# Reading a nanobody interface, one side chain at a time

The target is a phage-associated protein of the BcepMu gp16 family, from Burkholderiales.

Target sequence: MVKTRAEVREEFARKGWSISGWAKQNGYSPNMAIAILADNEVNPRLKCLRGDAHNIAVQLGLKEGEISRAVGTRQLAAA

Starting nanobody: EVQLVESGGGVVQPGGSLRLSCAASGFSLGTHRVYWYRQAAGIERELIASIVALFVEKYVDSVKGRFTISRDNSENTMYLQMNSLRAEDTGLYYCASKSMYAPPDSPGMDYWGQGTLVTVSS

Folding the sequences together gives this model.
């Protein structure tokens, strides 16, 4: 079972959770997560086919699948 | 050391409530699908609740409306809130997790907890 972008945005709002905060917690770009969730449901600009966009979509429940350890997985810089 | 550790089991009267916790160490629950199973005496372990994506929860019919699975990634812990408990809910409750790097329909779990006993009796 999958969720629509609107349903996911409603869940964040209902829980008082930050989309940006969720993205940072998971090592994703906040701007990418926001853009995916603001995208058009029928004709999205971000196809979420690979990399972080795919992983975000799977973790948010927008699509089914497995996430990948793609090169785009971000690590915090060591001091 | 990777571990899942359940707690919160006990003896409760029918109609009562319990909240089970499952604390993860050695890995992040945020990249895992999370599951609760139960096993009554003489019966195979059964899946009763799961979180398979951030807001995607599933329940077996016998617990829908009574049990709620949740997780708190900041505490690396998953929970099972059990309300309106019945005698048939008696059993060992196990938490389990499976990496989201594995196909969602692949068999088996990466990690299992040891189980916590829930007894519902008058």
């Amino acid at each position: 079972m999958v969720k629509t972008r609107a349903e996911v945005r409603e869940e964040f709002a209902r829980k008082g959770w930050s989309i940006s905060g969720w993205a940072k917690q998971n090592g994703y770009s906040p701007n990418m997560a926001i853009a995916i969730l603001a995208d058009n449901e029928v004709n999205p600009r971000l196809k979420c086919l690979r990399g972080d966009a795919h992983n975000i979509a799977v973790q948010l429940g927008l699509k089914e699948g497995e996430i990948s350890r793609a090169v785009g997985t971000r690590q915090l810089a060591a001091a | 050391e990777v571990q899942l550790v359940e707690s919160g089991g006990g003896v409760v009267q029918p109609g009562g409530s319990l909240r089970l916790s499952c604390a993860a160490s050695g890995f992040s629950l945020g990249t895992h699908r999370v599951y609760w199973y139960r096993q009554a005496a003489g019966i195979e372990r059964e899946l009763i609740a799961s979180i398979v994506a951030l807001f995607v929860e599933k329940y077996v019919d016998s617990v829908k409306g009574r049990f709620t699975i949740s997780r708190d990634n900041s505490e690396n812990t998953m929970y099972l809130q059990m309300n309106s408990l019945r005698a048939e809910d008696t059993g060992l409750y196990y938490c389990a997790s499976k990496s989201m790097y594995a196909p969602p329909d692949s068999p088996g779990m990466d990690y299992w907890g040891q189980g916590t006993l829930v007894t519902v009796s008058s």

Nothing here was measured in a lab: the structures and all effects on binding are a model's predictions.

## CDR2 and the target's N-terminal region

The first candidate carries p.Phe55Asn in the nanobody's CDR2 loop (numbering is sequential along each chain), and it ranks about level with the starting design. Phe55 lies against the target's Val8, Glu11, Phe12, Lys15 and Trp17, a largely helical patch that offers a ring plenty of nonpolar surface. Asparagine finds no lasting partner, and the nanobody docks differently. The tie therefore compares different arrangements and does not show that the ring is dispensable in the original one. The starting design remains the baseline, the best so far, on which the next candidate is built.

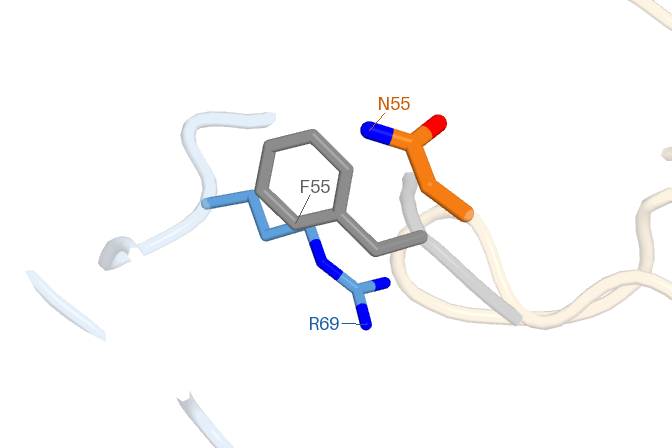
p.Phe55Asn near target Arg69, with the old binder laid onto the new pose, the old side chain in gray, the new one in orange and target residues in blue. Dashes in these pictures mark polar contacts in a single prediction; a bond that most other predictions lack is treated as absent in the text.

Next door in CDR2, p.Val56Asn comes out ahead in the prediction. Valine simply rests against the target's Lys3. Asparagine keeps that contact and adds a hydrogen bond to the backbone of target Met1, while the binder's Phe55 now reaches Lys3 too. An amide probably suits this spot because it can pair with backbone groups at the target's N-terminus, which valine's hydrocarbon side chain cannot do. Asn56 joins the baseline.

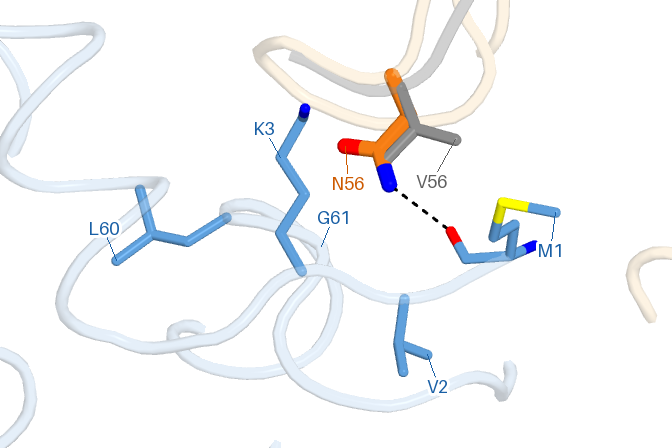
p.Val56Asn with target Met1, Val2, Lys3, Leu60 and Gly61.

## CDR3 along the target's Ile67 loop

With p.Tyr101Arg, in CDR3, predicted affinity decreases. Tyr101 lies along the target's Ile67, Ser68 and Arg69. Arginine holds on to Ile67 alone, and the binder's neighboring Met100 loses touch with target Val58. A flexible, positive side chain may be a poor substitute for a flat ring beside the target's own arginine. The baseline keeps tyrosine.

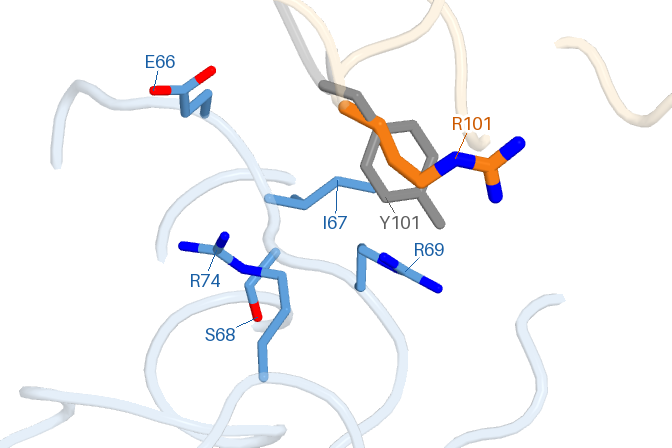
p.Tyr101Arg beside target Glu66, Ile67, Ser68, Arg69 and Arg74.

The candidate with p.Tyr101Phe ranks far lower than the baseline. Only the tyrosine's hydroxyl is removed, yet the model can no longer place the nanobody reliably. That suggests the hydroxyl matters, although Tyr101 shows no hydrogen bond among its contacts with the target loop, so the size of the drop is unexplained.

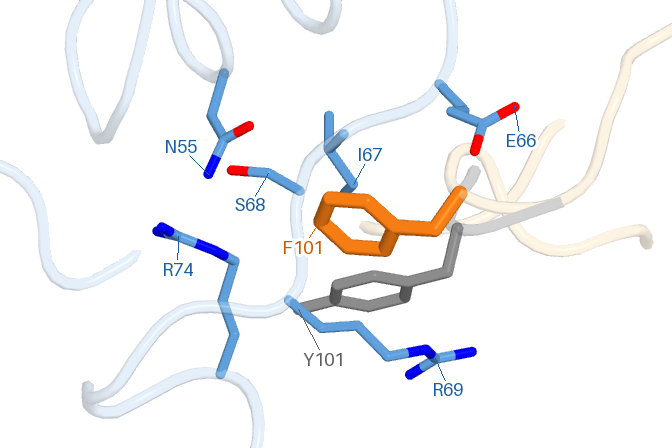
p.Tyr101Phe laid onto the earlier design's pose, with target Asn55, Glu66 through Arg69, and Arg74.

At the same position, p.Tyr101Asn comes out far behind in the prediction. Asparagine is polar but much shorter than tyrosine, and probably cannot cover the target from Ile67 to Arg69. The modelled complex is too uncertain to show what it touches, and Tyr101 stays.

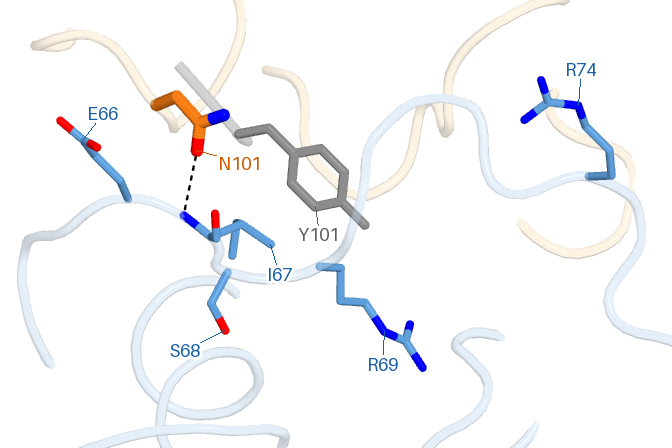
p.Tyr101Asn with target Glu66 through Arg69, and Arg74.

## CDR2 and CDR3 around the target's helices

In CDR2, p.Leu54Phe makes predicted affinity decrease sharply. The baseline's Leu54 nestles among the target's Phe12, Trp17, Trp22 and Leu60, and its backbone hydrogen-bonds to that of target Gln59. With phenylalanine, no dependable docking emerges. Both residues are hydrophobic, so shape is the likely problem: a larger, rigid ring may not fit where branched leucine does. Leucine is retained.

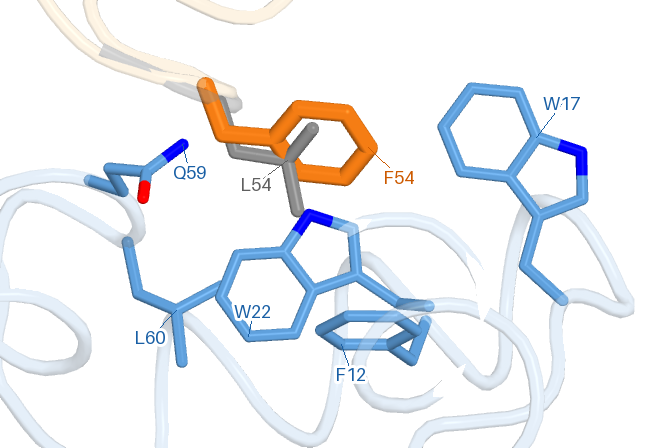
p.Leu54Phe among target Phe12, Trp17, Trp22, Gln59 and Leu60.

The CDR3 replacement p.Met100Pro ranks far lower. Met100 touches the target's Val58, Gln59 and Ile67 and makes a main-chain hydrogen bond with the Ile67 backbone. Proline lacks both methionine's reach and a backbone NH, and it restricts the loop's shape. Any of these could contribute, but the candidate's placement is too doubtful to separate them. The baseline keeps Met100.

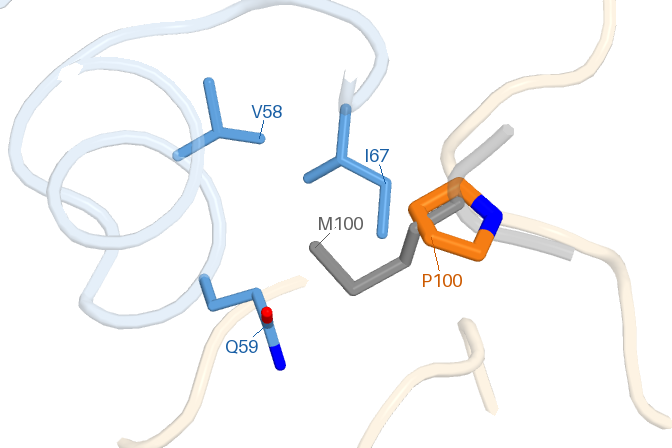
p.Met100Pro laid onto the earlier design's pose, with target Val58, Gln59 and Ile67.

One residue along, p.Tyr101Leu falls far behind in the prediction. Tyrosine's contacts with target Ile67, Ser68 and Arg69 give way to a complex the model cannot settle on. As with phenylalanine, hydrophobic bulk alone seems insufficient here, and the replacement is dropped.

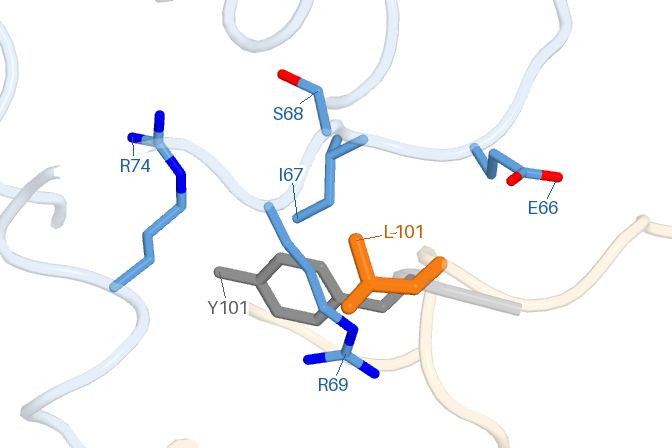
p.Tyr101Leu laid onto the earlier design's pose, with target Glu66 through Arg69, and Arg74.

Back in CDR2, p.Glu57Gln brings a large decrease in predicted affinity. Glu57 has no consistent contact with the target, yet swapping its negative charge for a neutral amide leaves the binding mode unresolved. The contacts do not explain this; the charge might support the loop or attract the target from a distance. Glu57 stays.

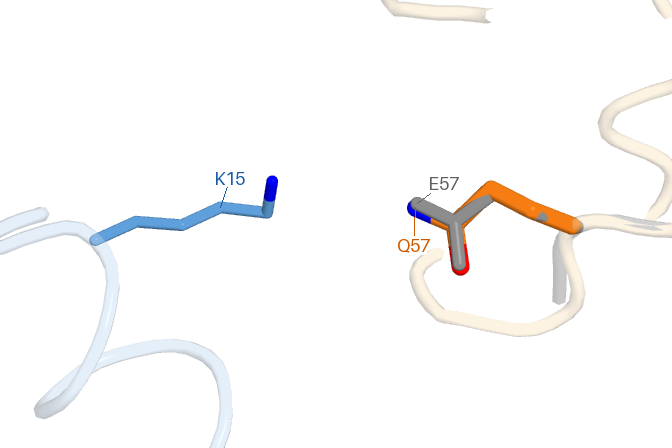
p.Glu57Gln laid onto the earlier design's pose, with target Lys15.

## CDR1 at position 30

With p.Gly30Asn, in CDR1, predicted affinity increases. Both glycine and asparagine use their backbone to hydrogen-bond to the target's Gln59, so no new contact accounts for the gain. Asparagine allows fewer backbone conformations than glycine and may steady the loop. The baseline now carries p.Gly30Asn + p.Val56Asn.

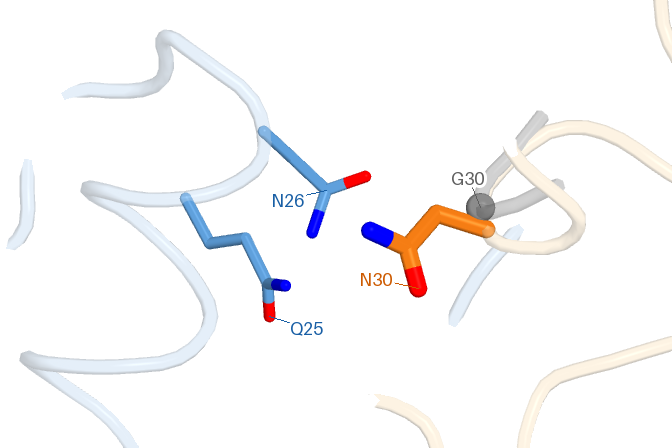
p.Gly30Asn with target Gln25 and Asn26.

## CDR2 at position 55

On this baseline, p.Phe55Gln ranks lower. Phe55 fits against the target's Lys3, Val8, Glu11, Phe12, Lys15 and Trp17. With glutamine the nanobody shifts, and the new side chain meets target Ala70 instead. A polar amide is probably a poor match for the aromatic rings and hydrocarbon stretches of the original patch. The replacement is not kept.

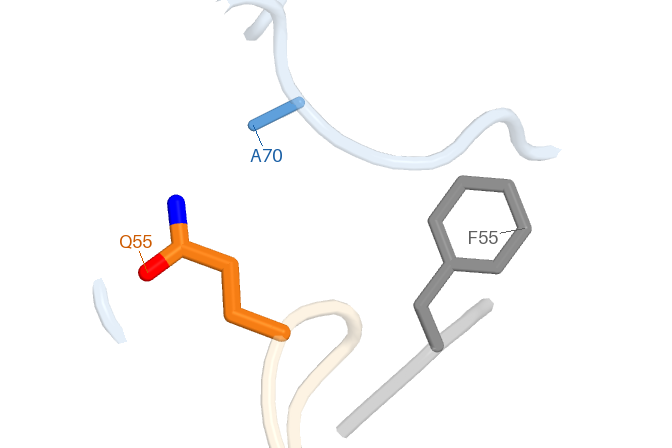
p.Phe55Gln with target Ala70, the old binder laid onto the new pose.

Then p.Phe55Asn returns, now alongside the binder's Asn30 and Asn56, and comes out far behind in the prediction. The docking changes again, and the ring's broad contact is traded for asparagine against target Arg69. The same replacement made little difference in the starting design, so its cost depends on the surrounding sequence. Perhaps the improved baseline has more to lose by leaving its arrangement.

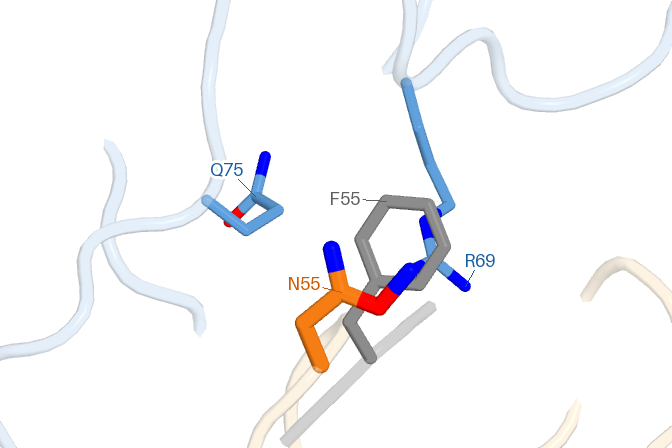
p.Phe55Asn with target Arg69 and Gln75, the old binder laid onto the new pose.

For p.Phe55Ser, predicted affinity decreases. The nanobody adopts another orientation, in which serine makes no persistent contact with the target. It is probably too small and polar to cover the surface that phenylalanine occupies, and the baseline is unchanged.

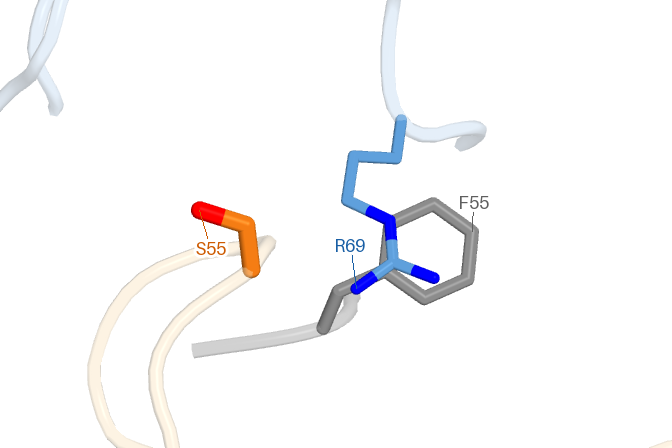
p.Phe55Ser with target Arg69, the old binder laid onto the new pose.

The candidate carrying p.Phe55Tyr also ranks lower. Although it keeps an aromatic ring, it docks differently, with the tyrosine against target Arg69 and away from the patch around target Phe12. The added hydroxyl may be hard to accommodate there. Every more polar residue tried at this position changes the docking, and Phe55 stays.

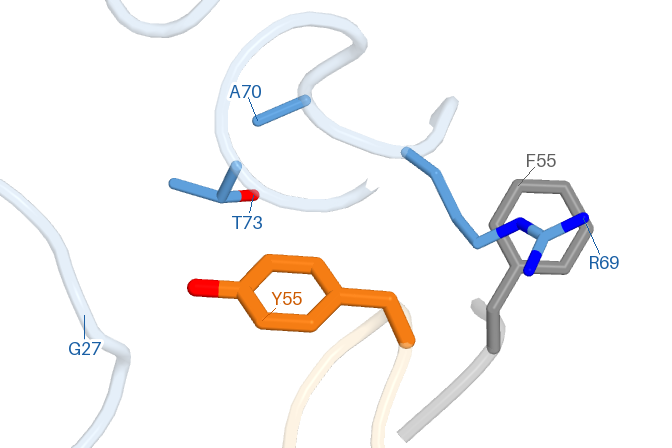
p.Phe55Tyr with target Gly27, Arg69, Ala70 and Thr73, the old binder laid onto the new pose.

## CDR1 at position 31

The CDR1 replacement p.Thr31Arg comes out ahead in the prediction. Threonine touches the target's Ile67; arginine preserves that contact and adds a hydrogen bond to the backbone of target Asn26. Nearby, the binder's Asn30 gains a hydrogen bond to Asn26 and gives up its backbone bond to target Gln59, while binder Leu54 loses contact with target Trp17.

Arginine's length probably lets it lean on a nonpolar residue while its tip reaches a backbone carbonyl, and the new bonds appear to outweigh the losses. Arg31 enters the baseline.

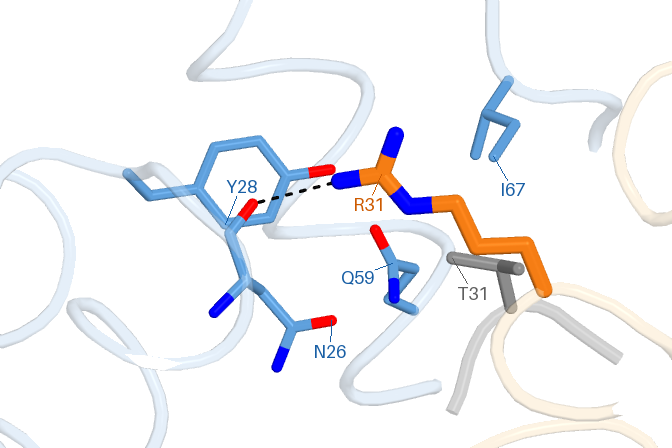
p.Thr31Arg with target Asn26, Tyr28, Gln59 and Ile67.

## CDR3 and the target loop from Gly65 to Arg69

With p.Tyr101Thr, predicted affinity decreases steeply. Threonine still touches the target's Ile67 and Arg69 and even hydrogen-bonds to Arg69, but the contact with target Ser68 is gone. An extra hydrogen bond does not guarantee a higher rank. Taken together, the candidates at this position suggest that tyrosine's ring and hydroxyl are needed in combination, and the baseline retains it.

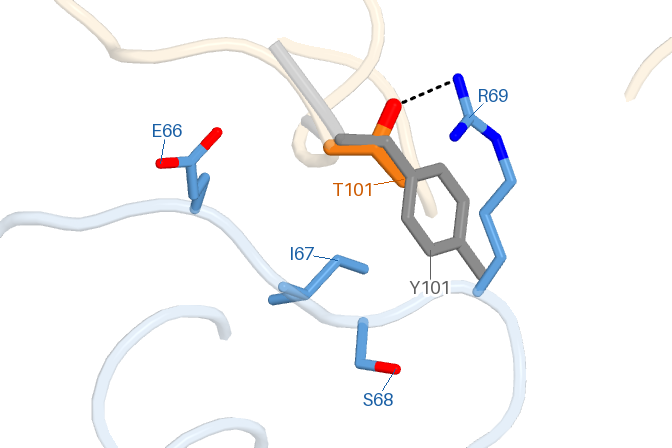
p.Tyr101Thr with target Glu66, Ile67, Ser68 and Arg69.

Further along CDR3, p.Pro103Met leaves the ranking essentially unchanged. Proline sits against the target's Glu66. Methionine touches both Gly65 and Glu66, and its backbone hydrogen-bonds to Glu66, but the binder's Pro104 loses its own contact with target Gly65. The gains and the loss may cancel, and Pro103 stays.

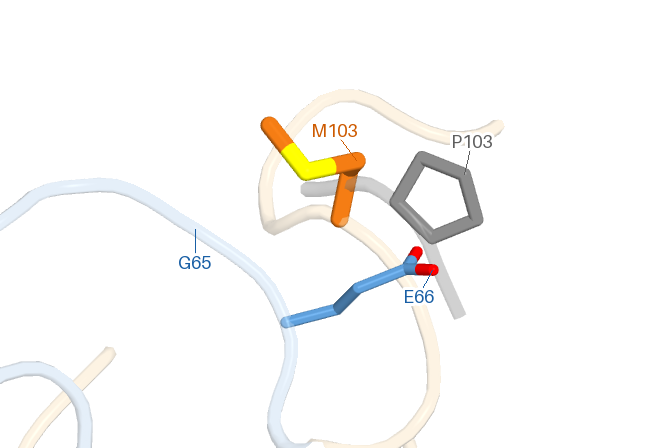
p.Pro103Met with target Gly65 and Glu66.

## The whole interface

The best design in the series is p.Gly30Asn + p.Thr31Arg + p.Val56Asn. It ranks far higher than the starting nanobody, and its interface is predicted with confidence.

Final nanobody: EVQLVESGGGVVQPGGSLRLSCAASGFSLNRHRVYWYRQAAGIERELIASIVALFNEKYVDSVKGRFTISRDNSENTMYLQMNSLRAEDTGLYYCASKSMYAPPDSPGMDYWGQGTLVTVSS

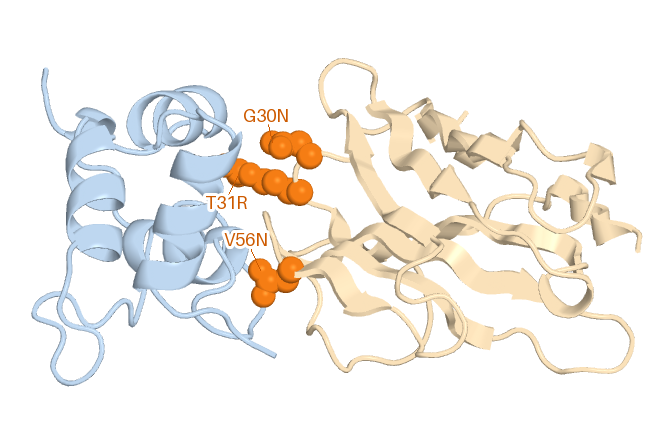
The whole final complex, with the target in pale blue, the binder in pale orange and the side chains that differ from the start as orange spheres.

Against this target, the predictions favor a closely fitted hydrophobic center in CDR2. The binder's Leu54 supplies a branched side chain for target Phe12, Trp22 and Leu60, along with a backbone bond to Gln59. Binder Phe55 supplies a plain aromatic ring for the patch around target Val8, Phe12 and Trp17.

In CDR3, they favor a flexible, nonpolar Met100 whose backbone pairs with target Ile67, and specifically tyrosine at 101, lying along target Ile67 to Arg69. Binder position 103 accepts either proline or methionine. The binder's Arg33 and Pro104 both meet target Gly65, but neither was varied.

The predicted gains come from polar side chains around this center: binder Asn56 bonding to the backbone of target Met1, and binder Asn30 and Arg31 bonding to target Asn26. The predictions argue against a bulky ring at binder position 54, added polarity at 55, proline at 100 and every substitute tried for Tyr101. They also favor keeping the binder's Glu57, even though it has no stable partner on the target.